Nanobody mutations against a short-chain dehydrogenase/reductase from Leptotrichia wadei

How does the starting design sit on its target? The target is a short-chain dehydrogenase/reductase (SDR), and the binder is a nanobody. Structures and rankings alike are computed by a structure prediction model that scores the interface; nothing here was measured. Residues are numbered sequentially along each chain, not by an antibody scheme.

Target sequence: MYGDIKEQSLNKISDMLHLNVEALTLLSSLYVQDYHNEKDSQLINISSTGGYTIVPNVIIYCATKFYVNAFTEGLALELKQNNAQLKAKVLAPAATKTDFGNVATDKTDFDYDKSYSNYHTSEEMADFLIQLYESDKTVGYINRETFEFDLSDGFFQNAFSSKNNMKF

Starting nanobody: QVQLQESGGGLVQAGGSLRLSCAASGSDYTMDIVGWYRQAPGKQRELLASIGIDGTTKYADSVKDRFTISRDNAKNTVYLQINSLKPEDTAVYYCNSLSFLGEFLIVTYWGQGTQVTVSS

Structure prediction before any mutation:
């Protein structure tokens, strides 16, 4: 969803929040409840590099992808701390087209250069997904400097326990 | 719950062939990306071949001349044809799916495995 907030449709904002935040969270939670102890199981949320970088003209989209990245990295940590069998991972491509209609997602993805665009094919995206799945890493992302796929541990700072933020 | 079930394994002489099948049970479940894996005793599980919903295939170099992955979306079934079998191909063969649950969530399902034993 491209453009300034003052120009955005409130209905389109609401649809994006429902799709990218609410639906993703509820479906992820349902899978966790059923599969947290299923051996070799994984949950992989599709996010964006815009969930690690603030971009002025796509602030709602990026904010929802920040949610996805933080939720998924947090879930990965929670599952590991609980010795669950399930692993949580996030795939953060540089550009993606949703399969929903234009109302819920903006087809004009943020372009790094208006003279040309850098996109990955669906075949390349499937390959990146398999690489992330096979890895021991939490994040698969497109490095914005090289436009190449890389694997990483989580990027967000974490406290490992809410007790680290409390004193008596 | 989604269940994947492999079938078609068994005992076969070296040089023989088998056709492994992977079928999903459960309403409204679609196998989007399916991989065939094997695990021999004492070894790590290895990816042999994968197939996407559009039919795009990839193979490990070790098997690309002998193994063929295919799918029948109408039957929600994926096959692995394994030809020119060698004793070294003896392993438990597993199928796995990476499937969308909603628009932006991908989840995994594994089968229980089918034994392939190649005698000389």
């Amino acid at each position: 969803m491209y453009g300034d907030i003052k120009e955005q449709s409130l209905n389109k904002i609401s649809d994006m929040l429902h799709l990218n935040v609410e639906a993703l969270t509820l479906l992820s939670s349902l899978y966790v409840q059923d599969y947290h102890n299923e051996k070799d199981s994984q949950l992989i949320n599709i996010s964006s590099t815009g969930g690690y970088t603030i971009v002025p003209n796509v602030i709602i989209y990026c904010a929802t992808k920040f949610y996805v990245n933080a939720f998924t990295e947090g879930l990965a940590l929670e599952l590991k701390q609980n010795n669950a069998q399930l692993k949580a991972k996030v795939l953060a491509p540089a550009a993606t087209k949703t399969d929903f209609g234009n109302v819920a997602t903006d087809k004009t993805d943020f372009d790094y250069d208006k003279s040309y665009s850098n996109y990955h094919t669906s075949e390349e995206m499937a390959d990146f997904l398999i690489q992330l799945y096979e890895s021991d890493k939490t994040v698969g992302y497109i490095n914005r400097e090289t436009f190449e796929f890389d694997l990483s541990d989580g990027f967000f700072q974490n406290a490992f326990s809410s007790k680290n933020n409390m004193k008596f | 719950q989604v269940q994947l079930q492999e079938s078609g394994g068994g005992l076969v002489q070296a040089g023989g062939s088998l056709r492994l099948s992977c079928a999903a049970s459960g309403s409204d479940y679609t196998m989007d990306i399916v991989g065939w894996y094997r695990q021999a005793p004492g070894k790590q599980r290895e990816l042999l071949a994968s197939i996407g919903i559009d039919g795009t295939t990839k193979y490990a170099d070790s098997v690309k001349d002998r193994f063929t992955i295919s799918r029948d979306n109408a039957k929600n079934t994926v096959y692995l044809q394994i030809n020119s079998l060698k004793p070294e191909d003896t392993a438990v063969y597993y199928c796995n799916s990476l499937s969308f649950l909603g628009e932006f969530l991908i989840v995994t399902y594994w089968g229980q495995g089918t034994q392939v034993t190649v005698s000389s």

In the modelled complex, the nanobody's long CDR3 does most of the work. Its Phe104, Ile106 and Thr108 pair backbone to backbone with target strand residues Ile46, Ile44 and Gln42. Around them, Leu98 packs on target Leu129 and Tyr133, and Leu105 on Leu27 and Leu43. At the edges, binder Lys58 in CDR2 forms a salt bridge with target Asp127, and framework Arg45 forms one with Asp40. This design is the first parent.

1. What happens when Ser50Gly + Leu101Ile + Ile106Val trims three side chains? The variant ranks level with the parent, which stays in place. Ser50 in CDR2 and Leu101 in CDR3 make only slight contact with the target to begin with, so little is at stake there. Val106 keeps the backbone pairing with target Ile44 and the packing on Ile46 and Leu129, probably because valine is still a greasy, branched side chain.

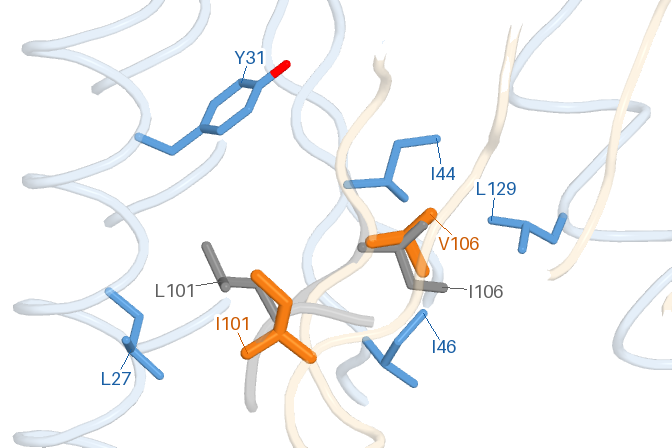
Close-up of Ile106Val and Leu101Ile with target Leu27, Tyr31, Ile44, Ile46 and Leu129; the old side chains are gray, the new ones orange and the target's residues blue. Here and below, any dashes link polar atoms that lie close in one sampled model; the text follows the consensus of the predictions, so the two can differ.

2. Can the interface take Lys58Ile + Phe104Ser + Val107Gln? This variant ranks lower, and the parent is kept. Lys58 loses its salt bridge with target Asp127, as an uncharged isoleucine must. Ser104 keeps the backbone pairing with target Ile46 but no longer packs on Leu19 and Ile46, while Gln107 still rests on Tyr31. Lost charge pairing and lost greasy surface may both contribute; the variant cannot separate them.

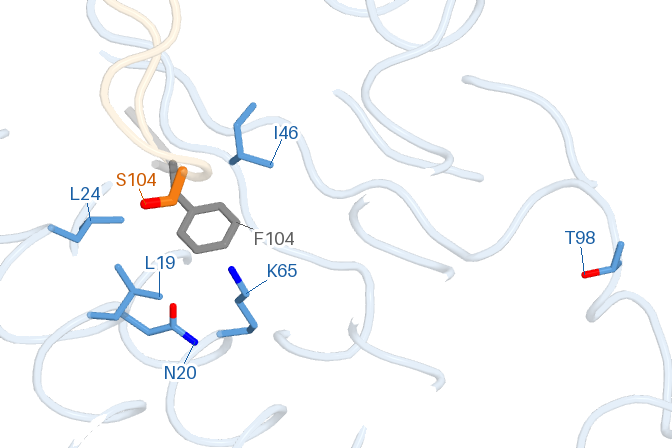
Close-up of Phe104Ser with target Leu19, Asn20, Leu24, Ile46, Lys65 and Thr98.

3. What do two isoleucines do in CDR3, as Glu103Ile + Thr108Ile? By the score the variant is inferior, so the parent remains. Ile103 packs on target Leu19 just as Glu103 did. At position 108, the threonine's hydrogen bonds to target Tyr31 and Gln42, from backbone and side chain alike, all disappear, although Ile108 still packs on Gln42 and Tyr133 and adds Ile44. The likely cost is that lost hydrogen bonding.

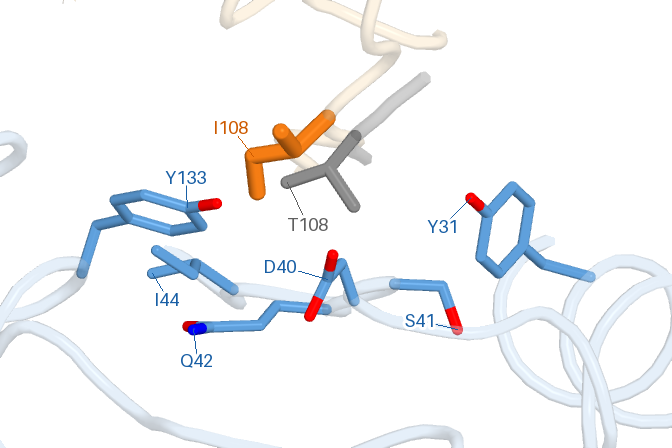
Close-up of Thr108Ile with target Tyr31, Asp40, Ser41, Gln42, Ile44 and Tyr133.

4. How does CDR3 respond to Leu98Asp + Phe100Ile + Phe104Trp? The variant ranks far lower, and the parent is unchanged. In the parent, Leu98 packs on target Leu129 and Tyr133, Phe100 on Ile46, and Phe104 on Leu19 and Ile46. The model does not settle on a reliable placement for the variant, so its new contacts cannot be read. A charged aspartate in place of a leucine that faces greasy residues is a plausible part of the problem.

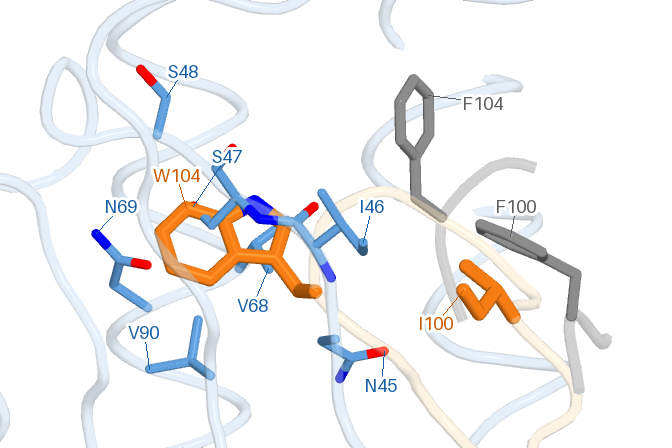
Close-up of Phe104Trp and Phe100Ile, with the variant laid onto the earlier design's pose, and target Asn45, Ile46, Ser47, Ser48, Val68, Asn69 and Val90.

5. And if three neighbours on the pairing stretch change together, as Ile106His + Val107Thr + Thr108Val? Again the variant is far inferior by the score, and the parent carries on. The parent residues pack on target Ile44's neighbours Ile46 and Leu129 (Ile106), on Tyr31 (Val107), and on Gln42 and Tyr133 (Thr108). No trustworthy binding position emerges for the variant. Polar histidine suits the greasy surroundings of position 106 poorly, which may matter, but the three mutations are not separated.

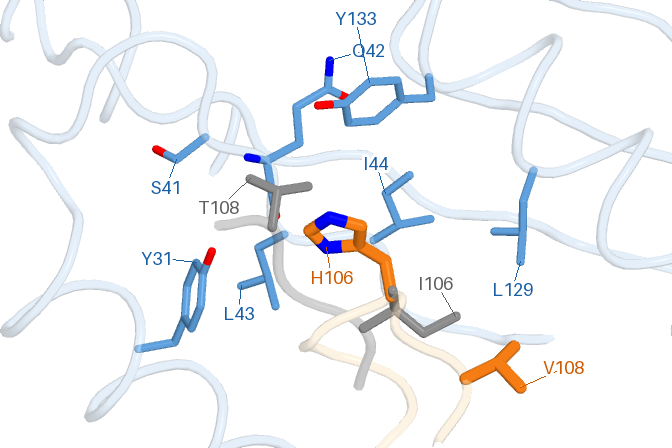
Close-up of Ile106His and Thr108Val with target Tyr31, Ser41, Gln42, Leu43, Ile44, Leu129 and Tyr133.

6. What does Gly102Arg + Tyr109Gln change? There is no real difference in rank, and the parent stays. Gly102 only grazes target Leu27, whereas Arg102 packs on it. Tyr109 sits against target Tyr31 and Tyr35, and Gln109 gives up both contacts. One reading is that the gain at 102 offsets the loss at 109, though the variant cannot prove it.

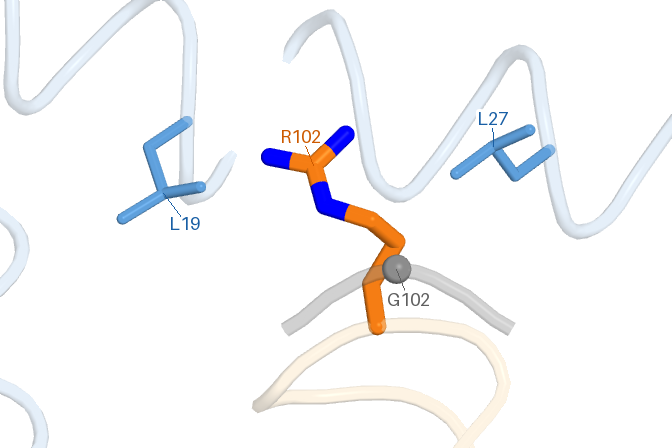
Close-up of Gly102Arg with target Leu19 and Leu27.

7. Does Gly102Gln + Leu105Ser tell a different story? Not in rank: the variant and the parent are about equal, and the parent is retained. Gln102 packs on target Leu27. Ser105 drops the leucine's packing on Leu27 and Leu43 and forms a hydrogen bond to Asn45 instead, a polar partner for a polar side chain. Nearby, Phe104 shifts its packing from target Leu19 and Ile46 towards Ala23, Leu24 and Leu27.

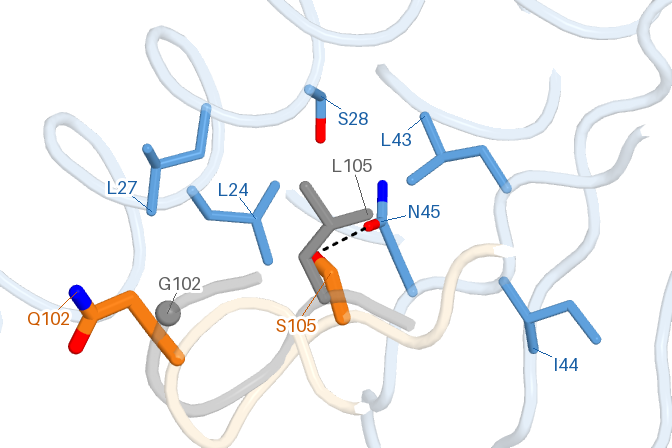
Close-up of Leu105Ser and Gly102Gln with target Leu24, Leu27, Ser28, Leu43, Ile44 and Asn45.

8. What if position 102 receives a greasy side chain, in Gly102Leu + Ile106Val? The variant ranks higher and becomes the new parent. Leu102 packs on target Ala23, Leu24 and Leu27, where glycine had almost nothing to offer. Val106 keeps its pairing with Ile44 and its packing on Ile46 and Leu129. Filling a greasy patch with leucine is the likely benefit, especially as Ile106Val also appeared in the first variant without raising the rank.

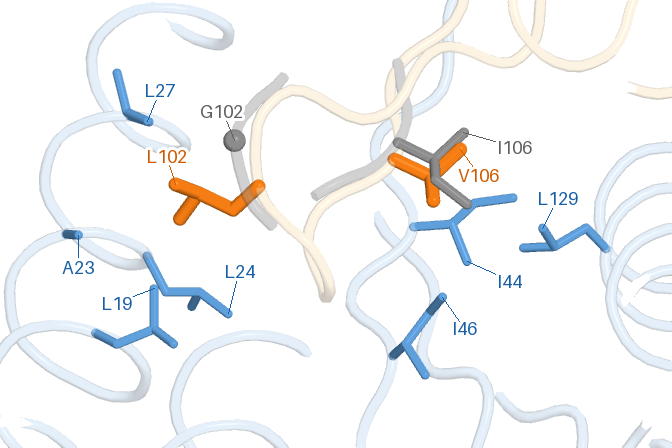
Close-up of Ile106Val and Gly102Leu with target Leu19, Ala23, Leu24, Leu27, Ile44, Ile46 and Leu129.

9. How does the new parent take Asp54Glu + Thr56Ser + Val106Ile? The variant ranks lower and is not carried forward. In CDR2, Asp54 lies near target Glu123, a like charge, while Thr56 hydrogen-bonds to Glu123 and packs on it; neither replacement keeps a steady contact. Ile106 retains the pairing with Ile44 and the packing on Ile46 and Leu129. The lost hold on Glu123 through position 56 may explain the drop.

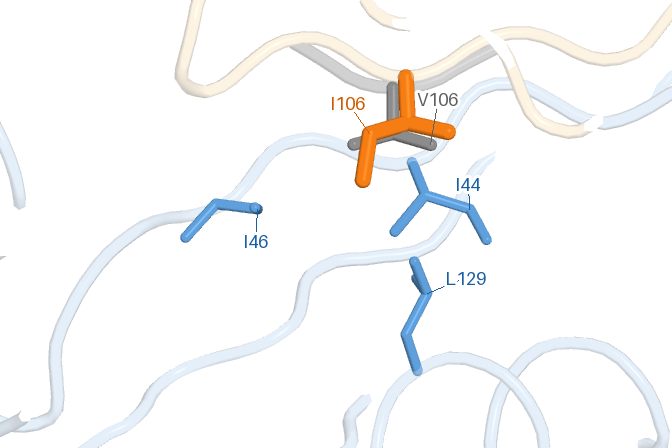
Close-up of Val106Ile with target Ile44, Ile46 and Leu129.

10. Is there room for a ring at position 105, in Leu98Ile + Leu105Phe? The variant is far inferior by the score, so the parent holds. Yet Ile98 keeps the leucine's contacts with target Leu129, Ile130 and Tyr133, and Phe105 adds Ser28 and Tyr31 to Leu27 and Leu43. Away from the mutations, hydrogen bonds from binder Gln1 and Val2 to the target are lost. The contacts do not account for so large a fall.

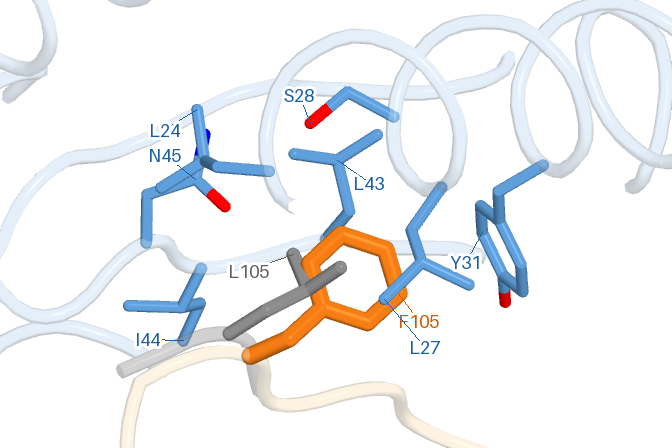
Close-up of Leu105Phe with target Leu24, Leu27, Ser28, Tyr31, Leu43, Ile44 and Asn45.

11. What follows from Phe100Tyr + Val107Met + Thr108Ser? Rank is essentially unchanged, and the parent stays. Tyr100 packs on target Ile46 and Leu129 as phenylalanine did, and Met107 still rests on Tyr31. Ser108 preserves the hydrogen bonds with Gln42 but loses the packing on Tyr133. Each replacement resembles the original in character, which probably explains the small effect.

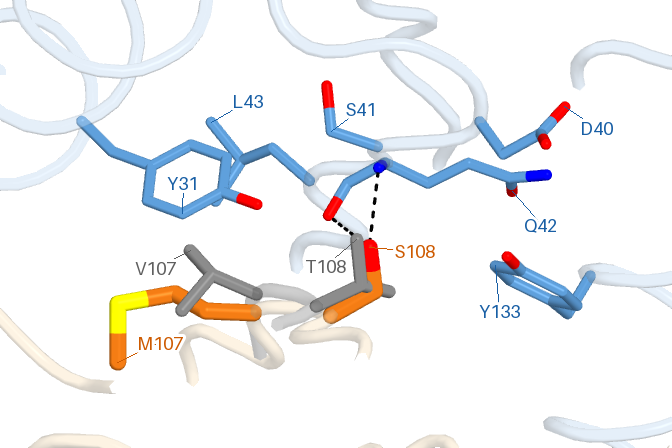
Close-up of Thr108Ser and Val107Met with target Tyr31, Asp40, Ser41, Gln42, Leu43 and Tyr133.

12. Does Ser50Asn + Leu105Ile shift the balance? It leaves the rank about where it was, and the parent is kept. Asn50 now packs on target Ile130, which serine only brushed. Ile105 stays on Leu27 but trades Leu43 for Leu24. One greasy, similarly sized side chain replacing another plausibly costs little here.

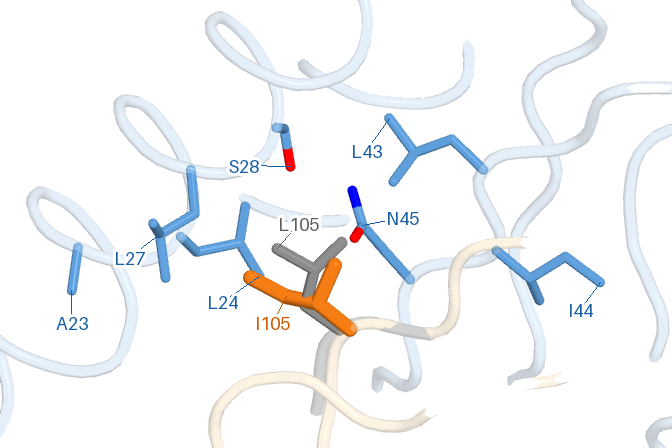
Close-up of Leu105Ile with target Ala23, Leu24, Leu27, Ser28, Leu43, Ile44 and Asn45.

13. What becomes of the loop tip with Leu101Ile + Leu102Ser + Leu105Tyr? The variant ranks far lower, leaving the parent in place. Ser102 gives up all the packing on target Ala23, Leu24 and Leu27, and Ile101 loses its faint touch on Leu27. Tyr105 keeps Leu27 and Leu43 and adds Asn45. Small, polar serine cannot cover the greasy patch, a likely part of the loss, though Tyr105 may share the blame.

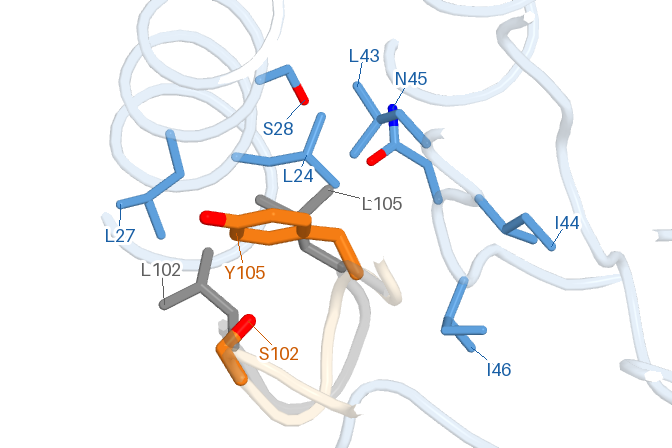
Close-up of Leu105Tyr and Leu102Ser with target Leu24, Leu27, Ser28, Leu43, Ile44, Asn45 and Ile46.

14. How do Lys58Arg + Leu98Tyr + Thr108Leu fare together? Superior by the score, this variant becomes the new parent. Arg58 keeps the salt bridge with target Asp127 and gains another with Glu123. Tyr98 packs on the same Leu129, Ile130 and Tyr133 as leucine. Leu108 loses the threonine side chain's hydrogen bonds but keeps the backbone ones to Tyr31 and Gln42. The added charge pairing is a reasonable explanation, but no single mutation can claim the gain.

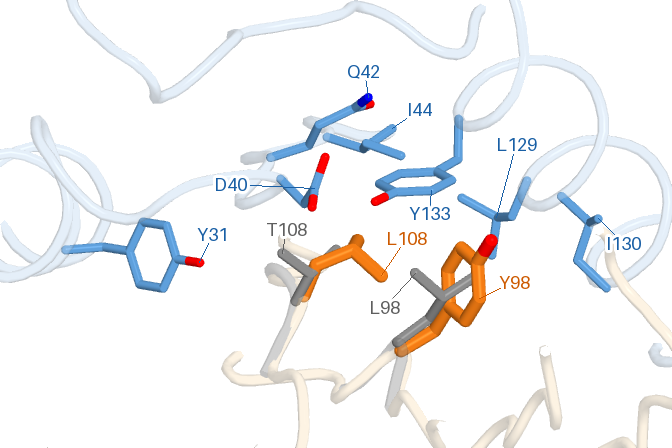
Close-up of Thr108Leu and Leu98Tyr with target Tyr31, Asp40, Gln42, Ile44, Leu129, Ile130 and Tyr133.

15. Can this parent accept Thr56Ser + Phe104Ile + Leu108Ser? The variant ranks lower, and the parent remains. Ser56 still packs on target Glu123. Ile104 keeps the backbone pairing with Ile46 but moves its packing to Leu19, Ala23 and Leu24. Ser108 loses the backbone pairing with Gln42 and the packing on Tyr133, gaining only a side-chain hydrogen bond to Gln42's backbone. That weaker hold at 108 may contribute.

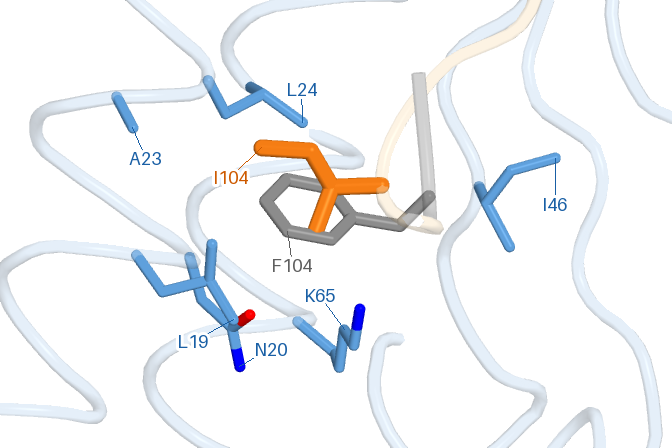
Close-up of Phe104Ile with target Leu19, Asn20, Ala23, Leu24, Ile46 and Lys65.

16. What is the effect of Ile33Val + Tyr98Ile + Phe104Met? The variant ranks far lower and the parent is retained. Before the change, Ile33 in CDR1 packs on target Ala126, Tyr98 on Leu129, Ile130 and Tyr133, and Phe104 on Ile46. The model finds no dependable pose for the variant, so the contacts cannot show why. Losing two aromatic rings at once may be part of it.

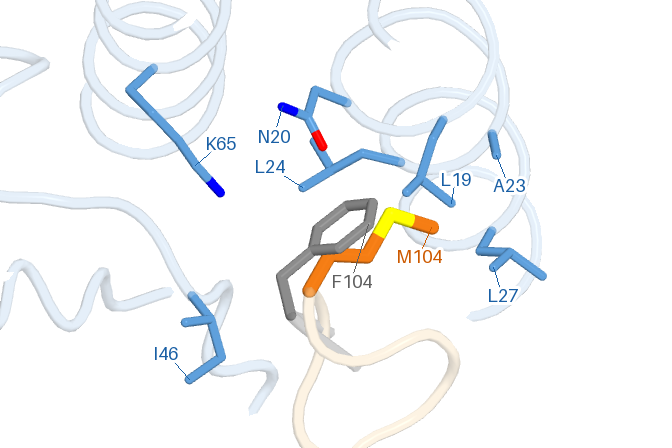
Close-up of Phe104Met with target Leu19, Asn20, Ala23, Leu24, Leu27, Ile46 and Lys65.

Which design comes out best overall? It is the parent formed by Lys58Arg + Leu98Tyr + Thr108Leu on top of Gly102Leu + Ile106Val. It ranks far higher than the starting design, with a confidently predicted interface.

Final nanobody: QVQLQESGGGLVQAGGSLRLSCAASGSDYTMDIVGWYRQAPGKQRELLASIGIDGTTRYADSVKDRFTISRDNAKNTVYLQINSLKPEDTAVYYCNSYSFLLEFLVVLYWGQGTQVTVSS

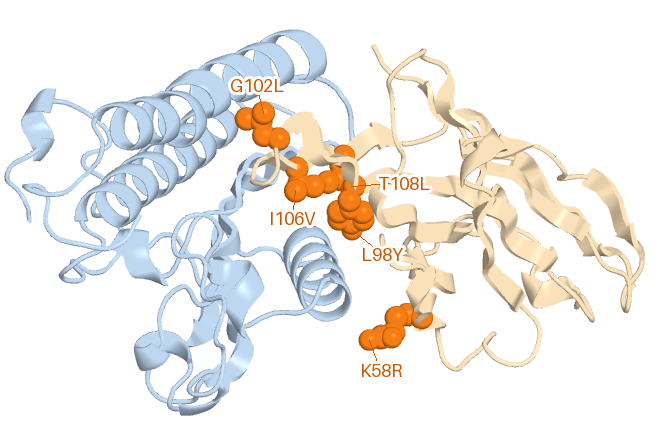
The whole final complex, with the target pale blue, the binder pale orange and the side chains that differ from the start shown as orange spheres.

What does this target want from a binder? The predictions favor a CDR3 that pairs with target strand residues 42 to 46 while greasy side chains cover the helices beside it. At binder position 102, leucine on Ala23, Leu24 and Leu27 looks best; arginine and glutamine merely held level, and serine came in a far weaker variant. Position 106 suits valine or isoleucine, while histidine appeared only in a failing combination.

Position 104 favors phenylalanine: every variant replacing it ranked lower, though always with other mutations. Position 98 accepts leucine or tyrosine, whereas aspartate and isoleucine came only in far weaker company. At 105, leucine is a safe choice; isoleucine and serine held level in their variants, while phenylalanine and tyrosine accompanied large losses. At 108, threonine and leucine both serve where the backbone bonds to Tyr31 and Gln42 survive, and isoleucine, which lost them, ranked lower.

At position 58, a positive charge suits target Asp127 and Glu123, and arginine reaches both in the model. The predictions advise against removing that charge, placing polar or charged groups against the greasy patches, or judging a mutation by its contacts alone. Most of these lessons come from combined mutations, so they remain tentative, and whether any of these designs really binds is unknown.